A surface that mixes exposed aromatic rings with polar groups sets a binder a double task: it must cover the rings while replacing the hydrogen bonds that the polar groups make with water. The strands and loops of this target, a molluscan von Hippel-Lindau disease tumour suppressor beta domain-containing protein, form such a site. All structures here are predicted, and binding outcomes are computed from their interfaces rather than measured.

Target sequence: MSATDQADGPSTSRPQQPRRHNPPRLQSGRSQVHSFVRFVNQTLRKVDIVWLNYEGARVRYKTLQPDQFVDVNTFVGHPWIFRDADTGDKLMVQLQEVFEPIGYNINEGWPPQRRVVRISIPVYSLQQRCLQILRDMVPPSRVESLDIPLTLKQEIQELVASKSSYNNNNSKSHQNST

The starting design is a minibinder of 75 residues: NLISEAEFKSLYRMHMDELEVLEKGYQQSVKKIRERARKGDSSGEEEKLKNLYEKYEQYKQDILDAMDEAYAEYN

Modelled complex:
């Protein structure tokens, strides 16, 4: 601990140690250094390419079908995330959930070369994958009636709720149009 | 609206920043080509400037097209 203990102020620190994570920046900073990227959907999922804007809000930039790509001119300090467009399941680039663009080096000449960034799925346990399949095969109204252990039923209900929340947020954007 | 007003405003701001940085990069590249010419490497200066301008215009048009797409998705 390089800093002195802070008296009872807010928070902190507990002691405990809190944040085991230095979270990625969750919002875009100033747009100063370009980054030229090609996002490639290497999954069998339909993928939302999501920009986290200057206020940290999610902006769906593009939806990619399997094997599709999109070229994006973005900036250092502009984080991106990737979601299954149908379920909201988190996807990965470079084994991370948050992509942090790498800046264009002026010595590379003009026009800049694009960095290819491949979107992949996380490694799921067999149980997690089976629960995802059940989430997608069983109508939400019938999950409660499944003849399975309560703990697994609760896990499926959490997956259903996450999917529903993601779809509702996508519908909010769409609801502001005709 | 395929995107919200807030999403559109965010994309518009990002693309305006993109145009600003592109303009600065173009001007810096023009300056480099002209400085080389003054230092004795003037062969092909007009052709280099023409090629640079054409590439700059292509990138600029790509940004403007992305802004048009965002506008269409908002409306």
């Amino acid at each position: 601990m390089s800093a002195t203990d802070q008296a009872d102020g807010p928070s902190t620190s507990r002691p405990q140690q809190p944040r085991r994570h230095n979270p990625p920046r969750l919002q875009s900073g100033r747009s100063q250094v370009h980054s030229f990227v090609r996002f490639v959907n290497q999954t069998l999922r339909k993928v939302d390419i999501v920009w986290l804007n200057y206020e940290g809000a999610r902006v769906r930039y593009k939806t990619l079908q399997p094997d599709q790509f999109v070229d994006v001119n973005t900036f250092v300090g502009h984080p991106w995330i990737f979601r299954d467009a149908d379920t909201g399941d988190k996807l990965m680039v470079q084994l991370q959930e948050v992509f942090e663009p790498i800046g264009y080096n002026i010595n590379e000449g003009w026009p800049p070369q694009r960095r290819v960034v491949r979107i992949s799925i996380p490694v799921y346990s067999l149980q997690q994958r089976c629960l995802q399949i059940l989430r997608d095969m069983v109508p939400p109204s019938r999950v409660e009636s499944l003849d399975i252990p309560l703990t697994l039923k609760q896990e499926i209900q959490e997956l259903v709720a996450s999917k529903s929340s993601y779809n509702n947020n996508n519908s909010k954007s769409h609801q502001n149009s005709t | 609206n395929l995107i919200s007003e807030a999403e559109f405003k965010s994309l518009y701001r990002m693309h305006m920043d993109e145009l600003e940085v592109l303009e600065k990069g173009y001007q810096q590249s023009v300056k480099k080509i002209r400085e080389r010419a003054r230092k004795g490497d003037s062969s092909g200066e007009e052709e280099k400037l023409k090629n640079l301008y054409e590439k700059y215009e292509q990138y600029k048009q790509d940004i403007l097209d992305a802004m048009d797409e965002a506008y269409a998705e908002y409306n």

The binder's first helix supplies most of the interface. Its Ser10, Leu11 and Met14 gather around target Trp51, while its Asp17, Glu18 and Val21 meet target Phe75. Binder Leu22 joins Leu52 and Tyr59 of the second helix against the target's loop residue Trp110. All substitutions are in the binder.

In the first design, Asn1 to His, Ser10 to Ala and Val21 to Ser together lower predicted binding sharply. No reliable pose emerges. Alanine cannot keep the serine's hydrogen bond to target Asn53, and serine offers less nonpolar surface than valine to target His34 and Phe75. Either loss may matter, but their effects cannot be separated. The start remains the running best.

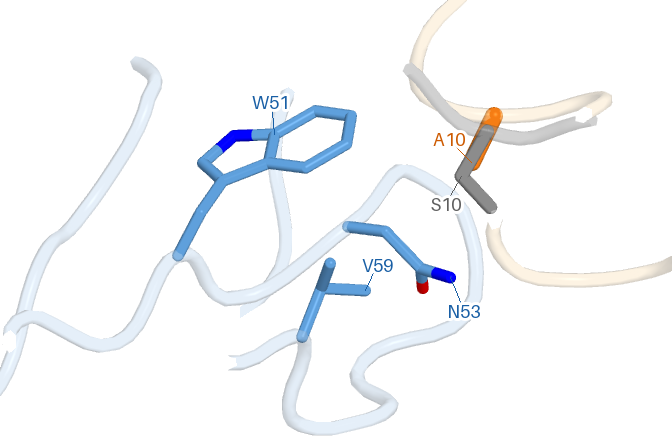
Ser10 to Ala beside target Trp51, Asn53 and Val59, with the old side chain gray, the new one orange and target residues blue. Each close-up shows one of several predicted models, with close polar atoms joined by dashes; a bond that most other predictions lack is treated as absent in the text.

Combining Ser4 to Tyr, Glu7 to Leu and Asp17 to Leu greatly weakens predicted binding, and the design is dropped. Its position on the target is uncertain. Binder Asp17 originally hydrogen-bonds to target Ser31 and Tyr54, and binder Glu7 to target Ser173, so the leucines may leave these hydroxyls without partners.

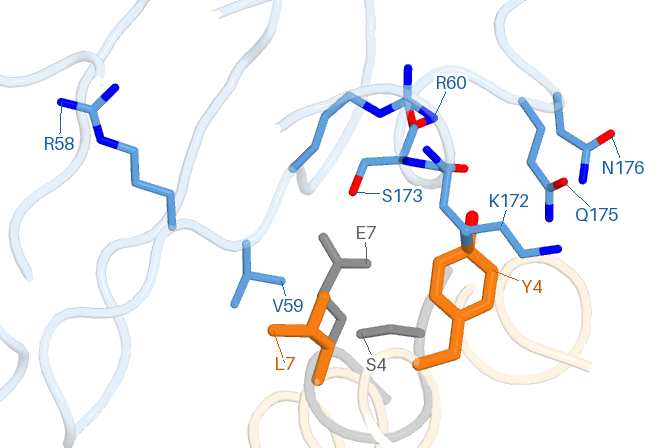
Glu7 to Leu and Ser4 to Tyr, with target Val59, Ser173 and Asn176.

With Leu2 to Met, Ser10 to Asn and Glu18 to Gln, the binder is predicted to stick about as tightly as before. Its Asn10 preserves the hydrogen bond to target Asn53, and its Gln18 stays against target Asn73 and Phe75 while reaching His34. These polar replacements appear to do similar work to the originals and are not kept.

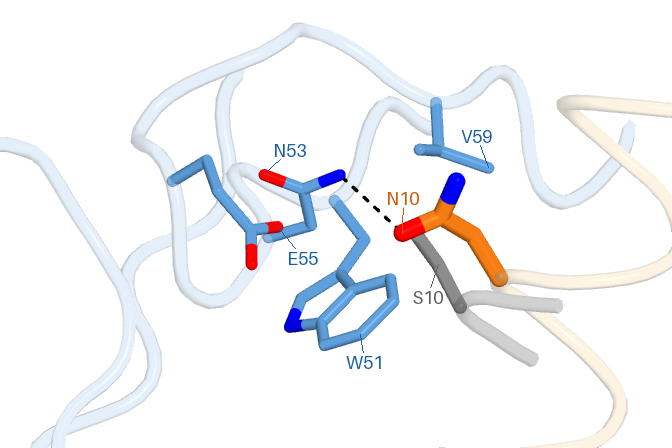
Ser10 to Asn, with target Trp51, Asn53, Glu55 and Val59.

The variant carrying Glu7 to Met, Glu18 to Arg and Leu22 to Ile shows greatly reduced computed binding and is discarded. There is no dependable pose to inspect. A long, positive arginine may fit poorly where glutamate hydrogen-bonds to target Asn73, although the other substitutions could also contribute.

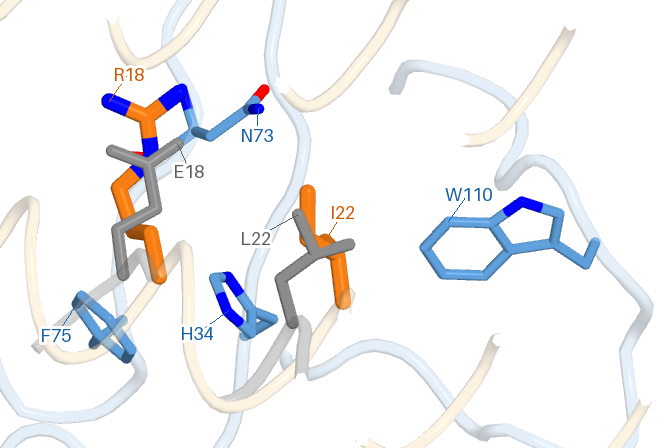
Glu18 to Arg and Leu22 to Ile, with target His34, Asn73, Phe75 and Trp110.

Leu22 to Phe alone moves predicted binding essentially nowhere. Either side chain rests against target Trp110, and a new contact between binder Val21 and target Gln32 brings no evident benefit. The position seems to tolerate a larger hydrophobic group, but the running best retains leucine.

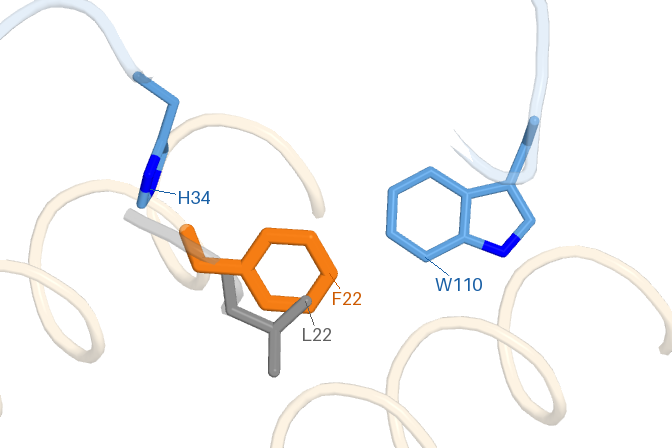
Leu22 to Phe, with target His34 and Trp110.

Following Ala6 to Glu, Glu7 to Asp and Ser29 to Glu, the binder is expected to bind more tightly. Its Glu29, farther along the first helix, reaches target Trp110 where serine has no stable contact, and its Tyr59 gains target Phe36. Binder Asp7 still touches target Val59 but loses the hydrogen bond to target Ser173, while binder Glu6 makes no lasting contact. Wider coverage of aromatic rings may explain the gain, though no substitution is isolated. All three enter the running best.

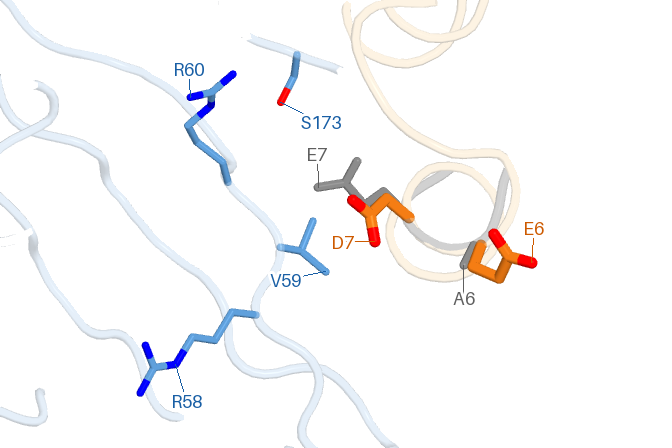
Glu7 to Asp and Ala6 to Glu, with target Arg58, Val59, Arg60 and Ser173.

Here Asp17 to Pro, Val21 to Gln and Glu29 to Leu lower predicted binding steeply, and none is kept. The complex cannot be modelled with confidence. Proline lacks a backbone amide hydrogen and may distort the first helix where it crosses target Ser31 and Phe75, while glutamine brings a polar group to a nonpolar contact with target His34 and Phe75.

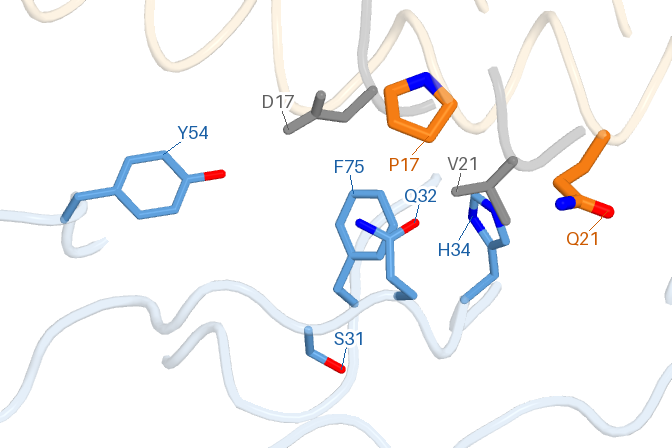
Asp17 to Pro and Val21 to Gln, with target Ser31, His34, Tyr54 and Phe75.

Glu18 to Asn greatly improves predicted binding and gives a new running best. The glutamate lies against target His34, Asn73 and Phe75, bonding to His34 through its own backbone. Asparagine instead uses its side chain to hydrogen-bond to His34 and to the backbone of Asn73. A short, neutral amide can both donate and accept hydrogen bonds, and it probably avoids the cost of burying a charge. Binder Leu22 also gains contact with target His34, and binder Ile63 with target Asn73.

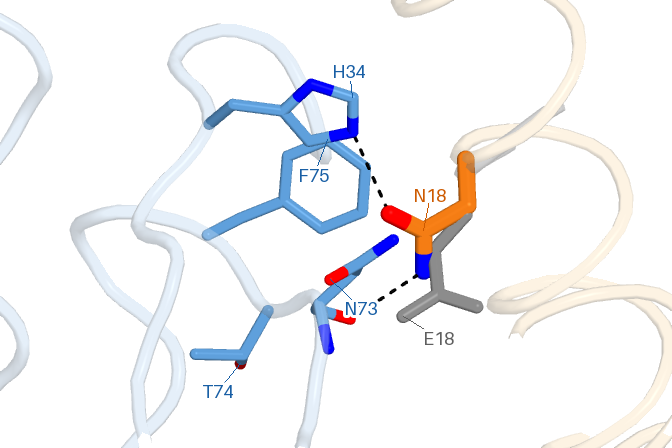
Glu18 to Asn, with target His34, Asn73, Thr74 and Phe75.

Put simply, Asp7 to Glu leaves the modelled binder sticking about as well as before. Both acids touch target Val59, and the extra methylene adds no contact, so aspartate stays. This reversal suggests that the earlier gain owes more to the substitutions at binder positions 6 or 29.

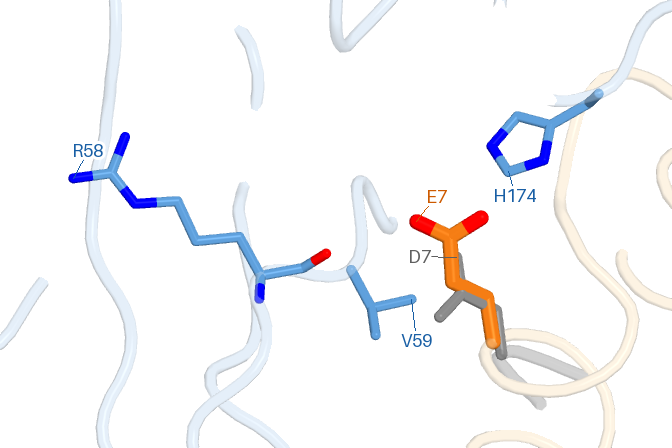
Asp7 to Glu, with target Arg58, Val59 and His174.

The design with Glu5 to Lys, Asp7 to Ala and His15 to Tyr shows improved predicted binding and becomes the running best. Binder Tyr15 keeps the histidine's packing against target Tyr61 and adds a hydrogen bond to it. Alanine suffices to touch target Val59, and the lysine has no consistent partner. The new bond may help offset losses elsewhere, including a salt bridge between binder Asp62 and target Arg114, but the credit belongs to the set.

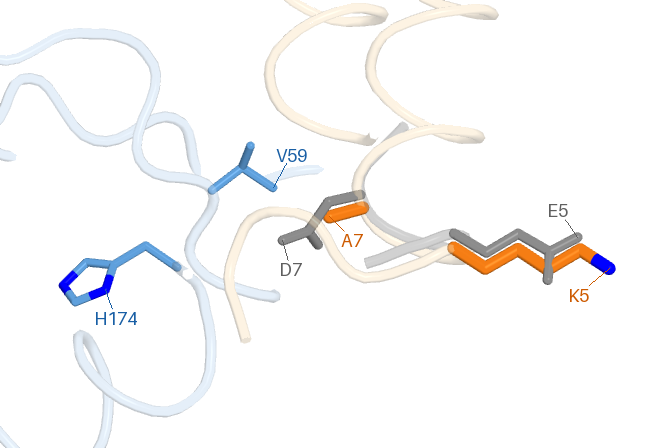
Asp7 to Ala and Glu5 to Lys, with target Val59 and His174.

Together, Ala7 to Lys, Leu11 to Ile and Gly25 to Asp push computed binding far downward and are rejected. The lysine bonds to the backbone of target Arg58, the aspartate meets target Trp110, and the isoleucine retains target Trp51, Val59 and Tyr61. However, binder Tyr15 loses its hydrogen bond to Tyr61, and binder Asn18 its packing against target His34. Branching near the backbone may shift the helix, or a charge beside the tryptophan may be costly.

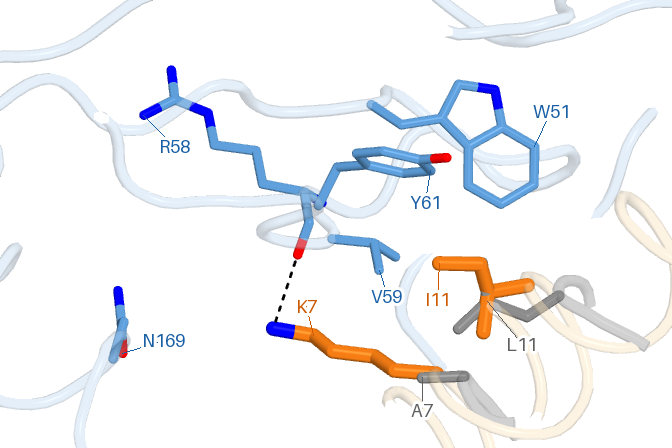
Leu11 to Ile and Ala7 to Lys, with target Trp51, Arg58, Val59 and Tyr61.

Following Asn18 to His, the binder is predicted to bind far less tightly, so asparagine stays. Histidine hydrogen-bonds to the backbones of target Asn73 and Thr74 but gives up target His34. Binder Leu22 also loses His34, and binder Tyr59 loses target Phe36. The bulkier ring apparently cannot reproduce the amide's link between His34 and Asn73.

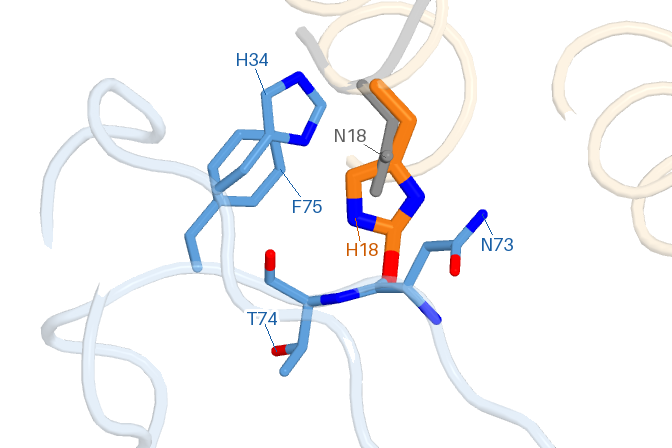
Asn18 to His, with target His34, Asn73, Thr74 and Phe75.

Here Tyr26 to Ala lowers predicted binding and is not adopted. This first-helix position touches target Trp110 with either residue, so the contact partners alone do not explain the decline. A methyl group presumably covers less of the indole than an aromatic ring does.

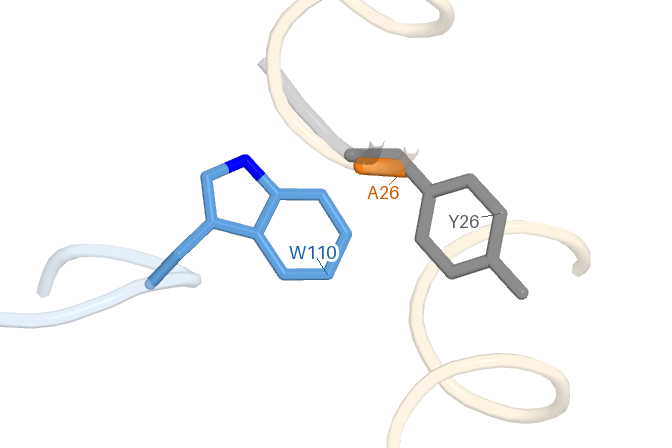
Tyr26 to Ala, with target Trp110.

The combination of Tyr15 to Phe, Val21 to Phe and Leu22 to Ala severely weakens modelled binding. Binder Phe15 lacks the hydroxyl that bonds to target Tyr61, and binder Phe21 trades target Phe75 for Phe36. Binder Ala22 loses target His34 and only grazes Trp110. Each change could contribute, and contacts gained elsewhere evidently do not compensate. The running best stands.

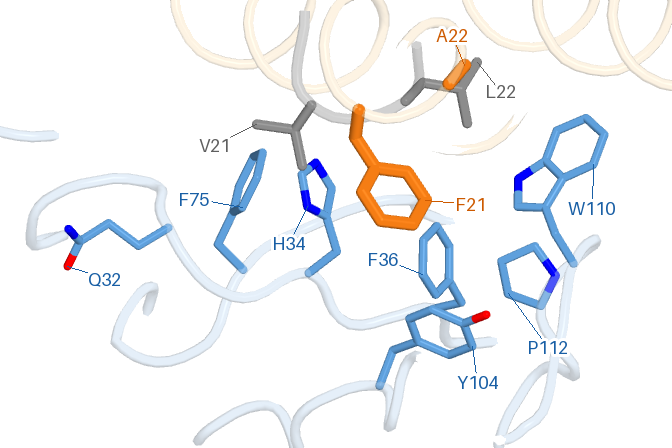
Val21 to Phe and Leu22 to Ala, with target His34, Phe36, Phe75 and Trp110.

Arg13 to Glu, Asn18 to Gln and Asn75 to Gln are predicted to make the binder stick much less tightly, and they are set aside. Binder Gln18 keeps the bond to the backbone of target Asn73 but loses target His34, suggesting that the amide's reach matters. Binder Glu13 largely withdraws from target Tyr54 and may be repelled by target Glu55. The binder's terminal residue has no stable contact in either form.

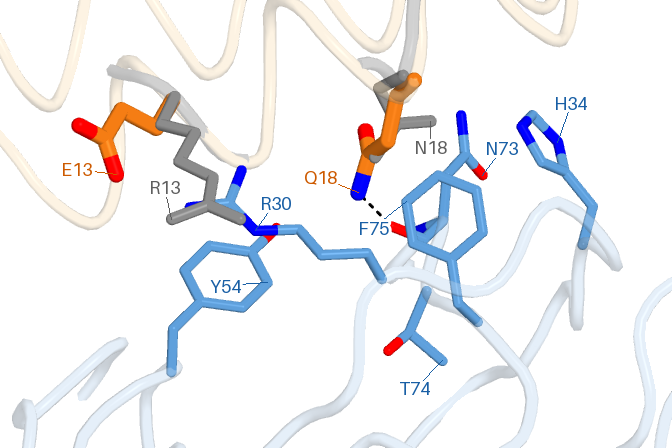
Asn18 to Gln and Arg13 to Glu, with target His34, Tyr54, Asn73 and Phe75.

The Arg13 to Lys variant shows essentially unchanged predicted binding. Lysine lies against target Tyr54 as arginine does, which suggests that either long, positive side chain serves. Arginine remains in the running best.

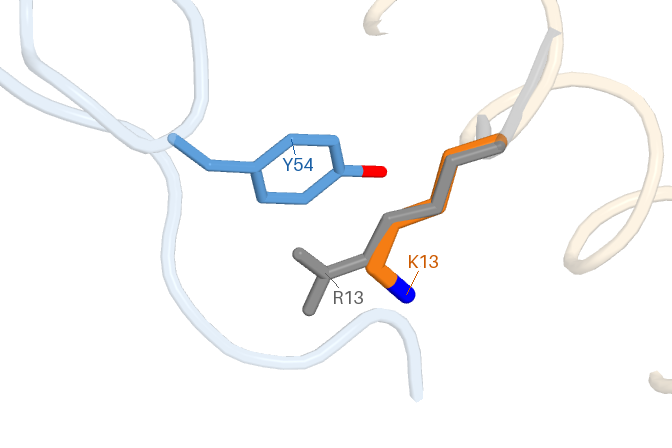
Arg13 to Lys, with target Tyr54.

Taken together, Asn1 to Glu, Asn18 to Thr and Val21 to His push predicted binding downward and are not retained. Threonine still touches target Asn73 and Phe75 but makes none of the asparagine's hydrogen bonds. Binder His21 adds bonds to the backbones of target Ser31 and Gln32, which may soften the loss. The binder's first residue only brushes the target before and after.

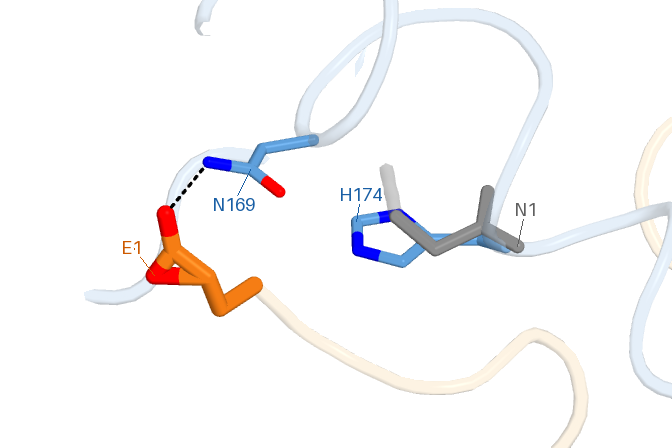
Asn1 to Glu, with target Asn169 and His174 and the old binder laid onto the new pose.

Following Leu2 to Val, Arg13 to Asp and Met14 to Asp, the binder is expected to bind far less tightly, and the running best is unchanged. Without a trustworthy pose, any explanation rests on the old contacts. Short, adjacent acids would probably cover target Tyr54 and Trp51 poorly compared with arginine and methionine, and they may also destabilize the helix.

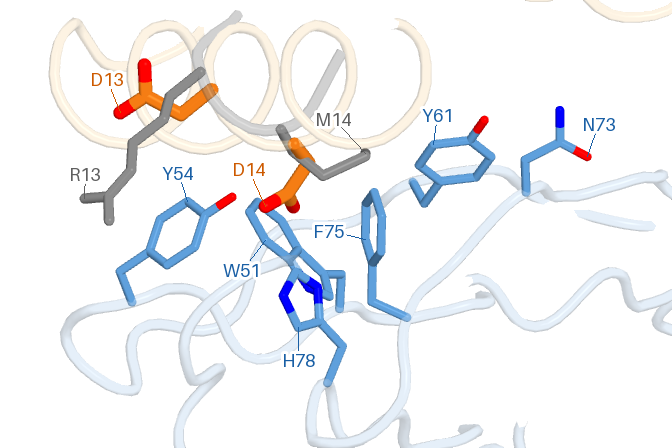
Met14 to Asp and Arg13 to Asp, with target Trp51, Tyr54 and Tyr61 and the variant laid onto the earlier design's pose.

The best design overall carries Glu5 to Lys, Ala6 to Glu, Glu7 to Ala (by way of Asp), His15 to Tyr, Glu18 to Asn and Ser29 to Glu. Its predicted binding is far better than that of the start, and its interface is modelled with confidence.

Final sequence: NLISKEAFKSLYRMYMDNLEVLEKGYQQEVKKIRERARKGDSSGEEEKLKNLYEKYEQYKQDILDAMDEAYAEYN

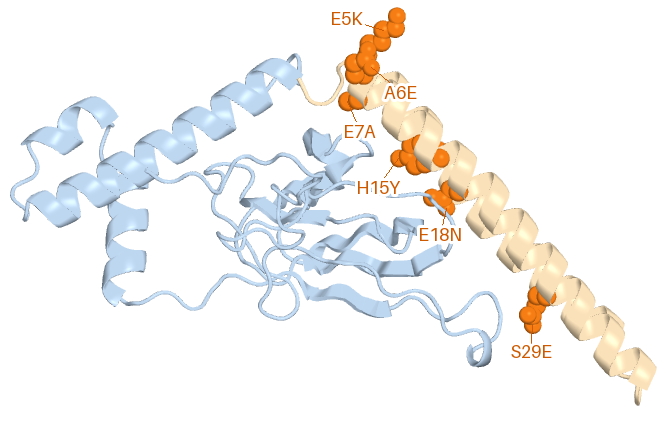
The whole final complex, with the target pale blue, the binder pale orange and side chains that differ from the start as orange spheres.

The predictions favor a helix that covers the target's aromatic rings and places polar groups precisely between them. The clearest preference is for asparagine at binder position 18, linking target His34 to the backbone of Asn73. Glutamate and histidine fare much worse in direct comparisons, and designs that exchange the asparagine for glutamine or threonine also decline. Around target Trp110, the predictions favor a large side chain such as tyrosine at binder position 26 and accept leucine or phenylalanine at 22, with binder Glu29 and the second helix completing the cover.

The remaining preferences rest mostly on combined substitutions and are less certain. They point to binder Leu11 and Met14 against target Trp51, binder Tyr15 bonded to target Tyr61, and a compact valine at binder position 21. They also favor hydrogen-bonding side chains at binder positions 10 and 17, facing target Asn53 and Ser31, and arginine or lysine at 13 against target Tyr54. Binder position 7 tolerates alanine or either acid. The predictions argue against acids at binder positions 13 and 14, proline within the contact helix, and trimming the side chains that cover target Trp110.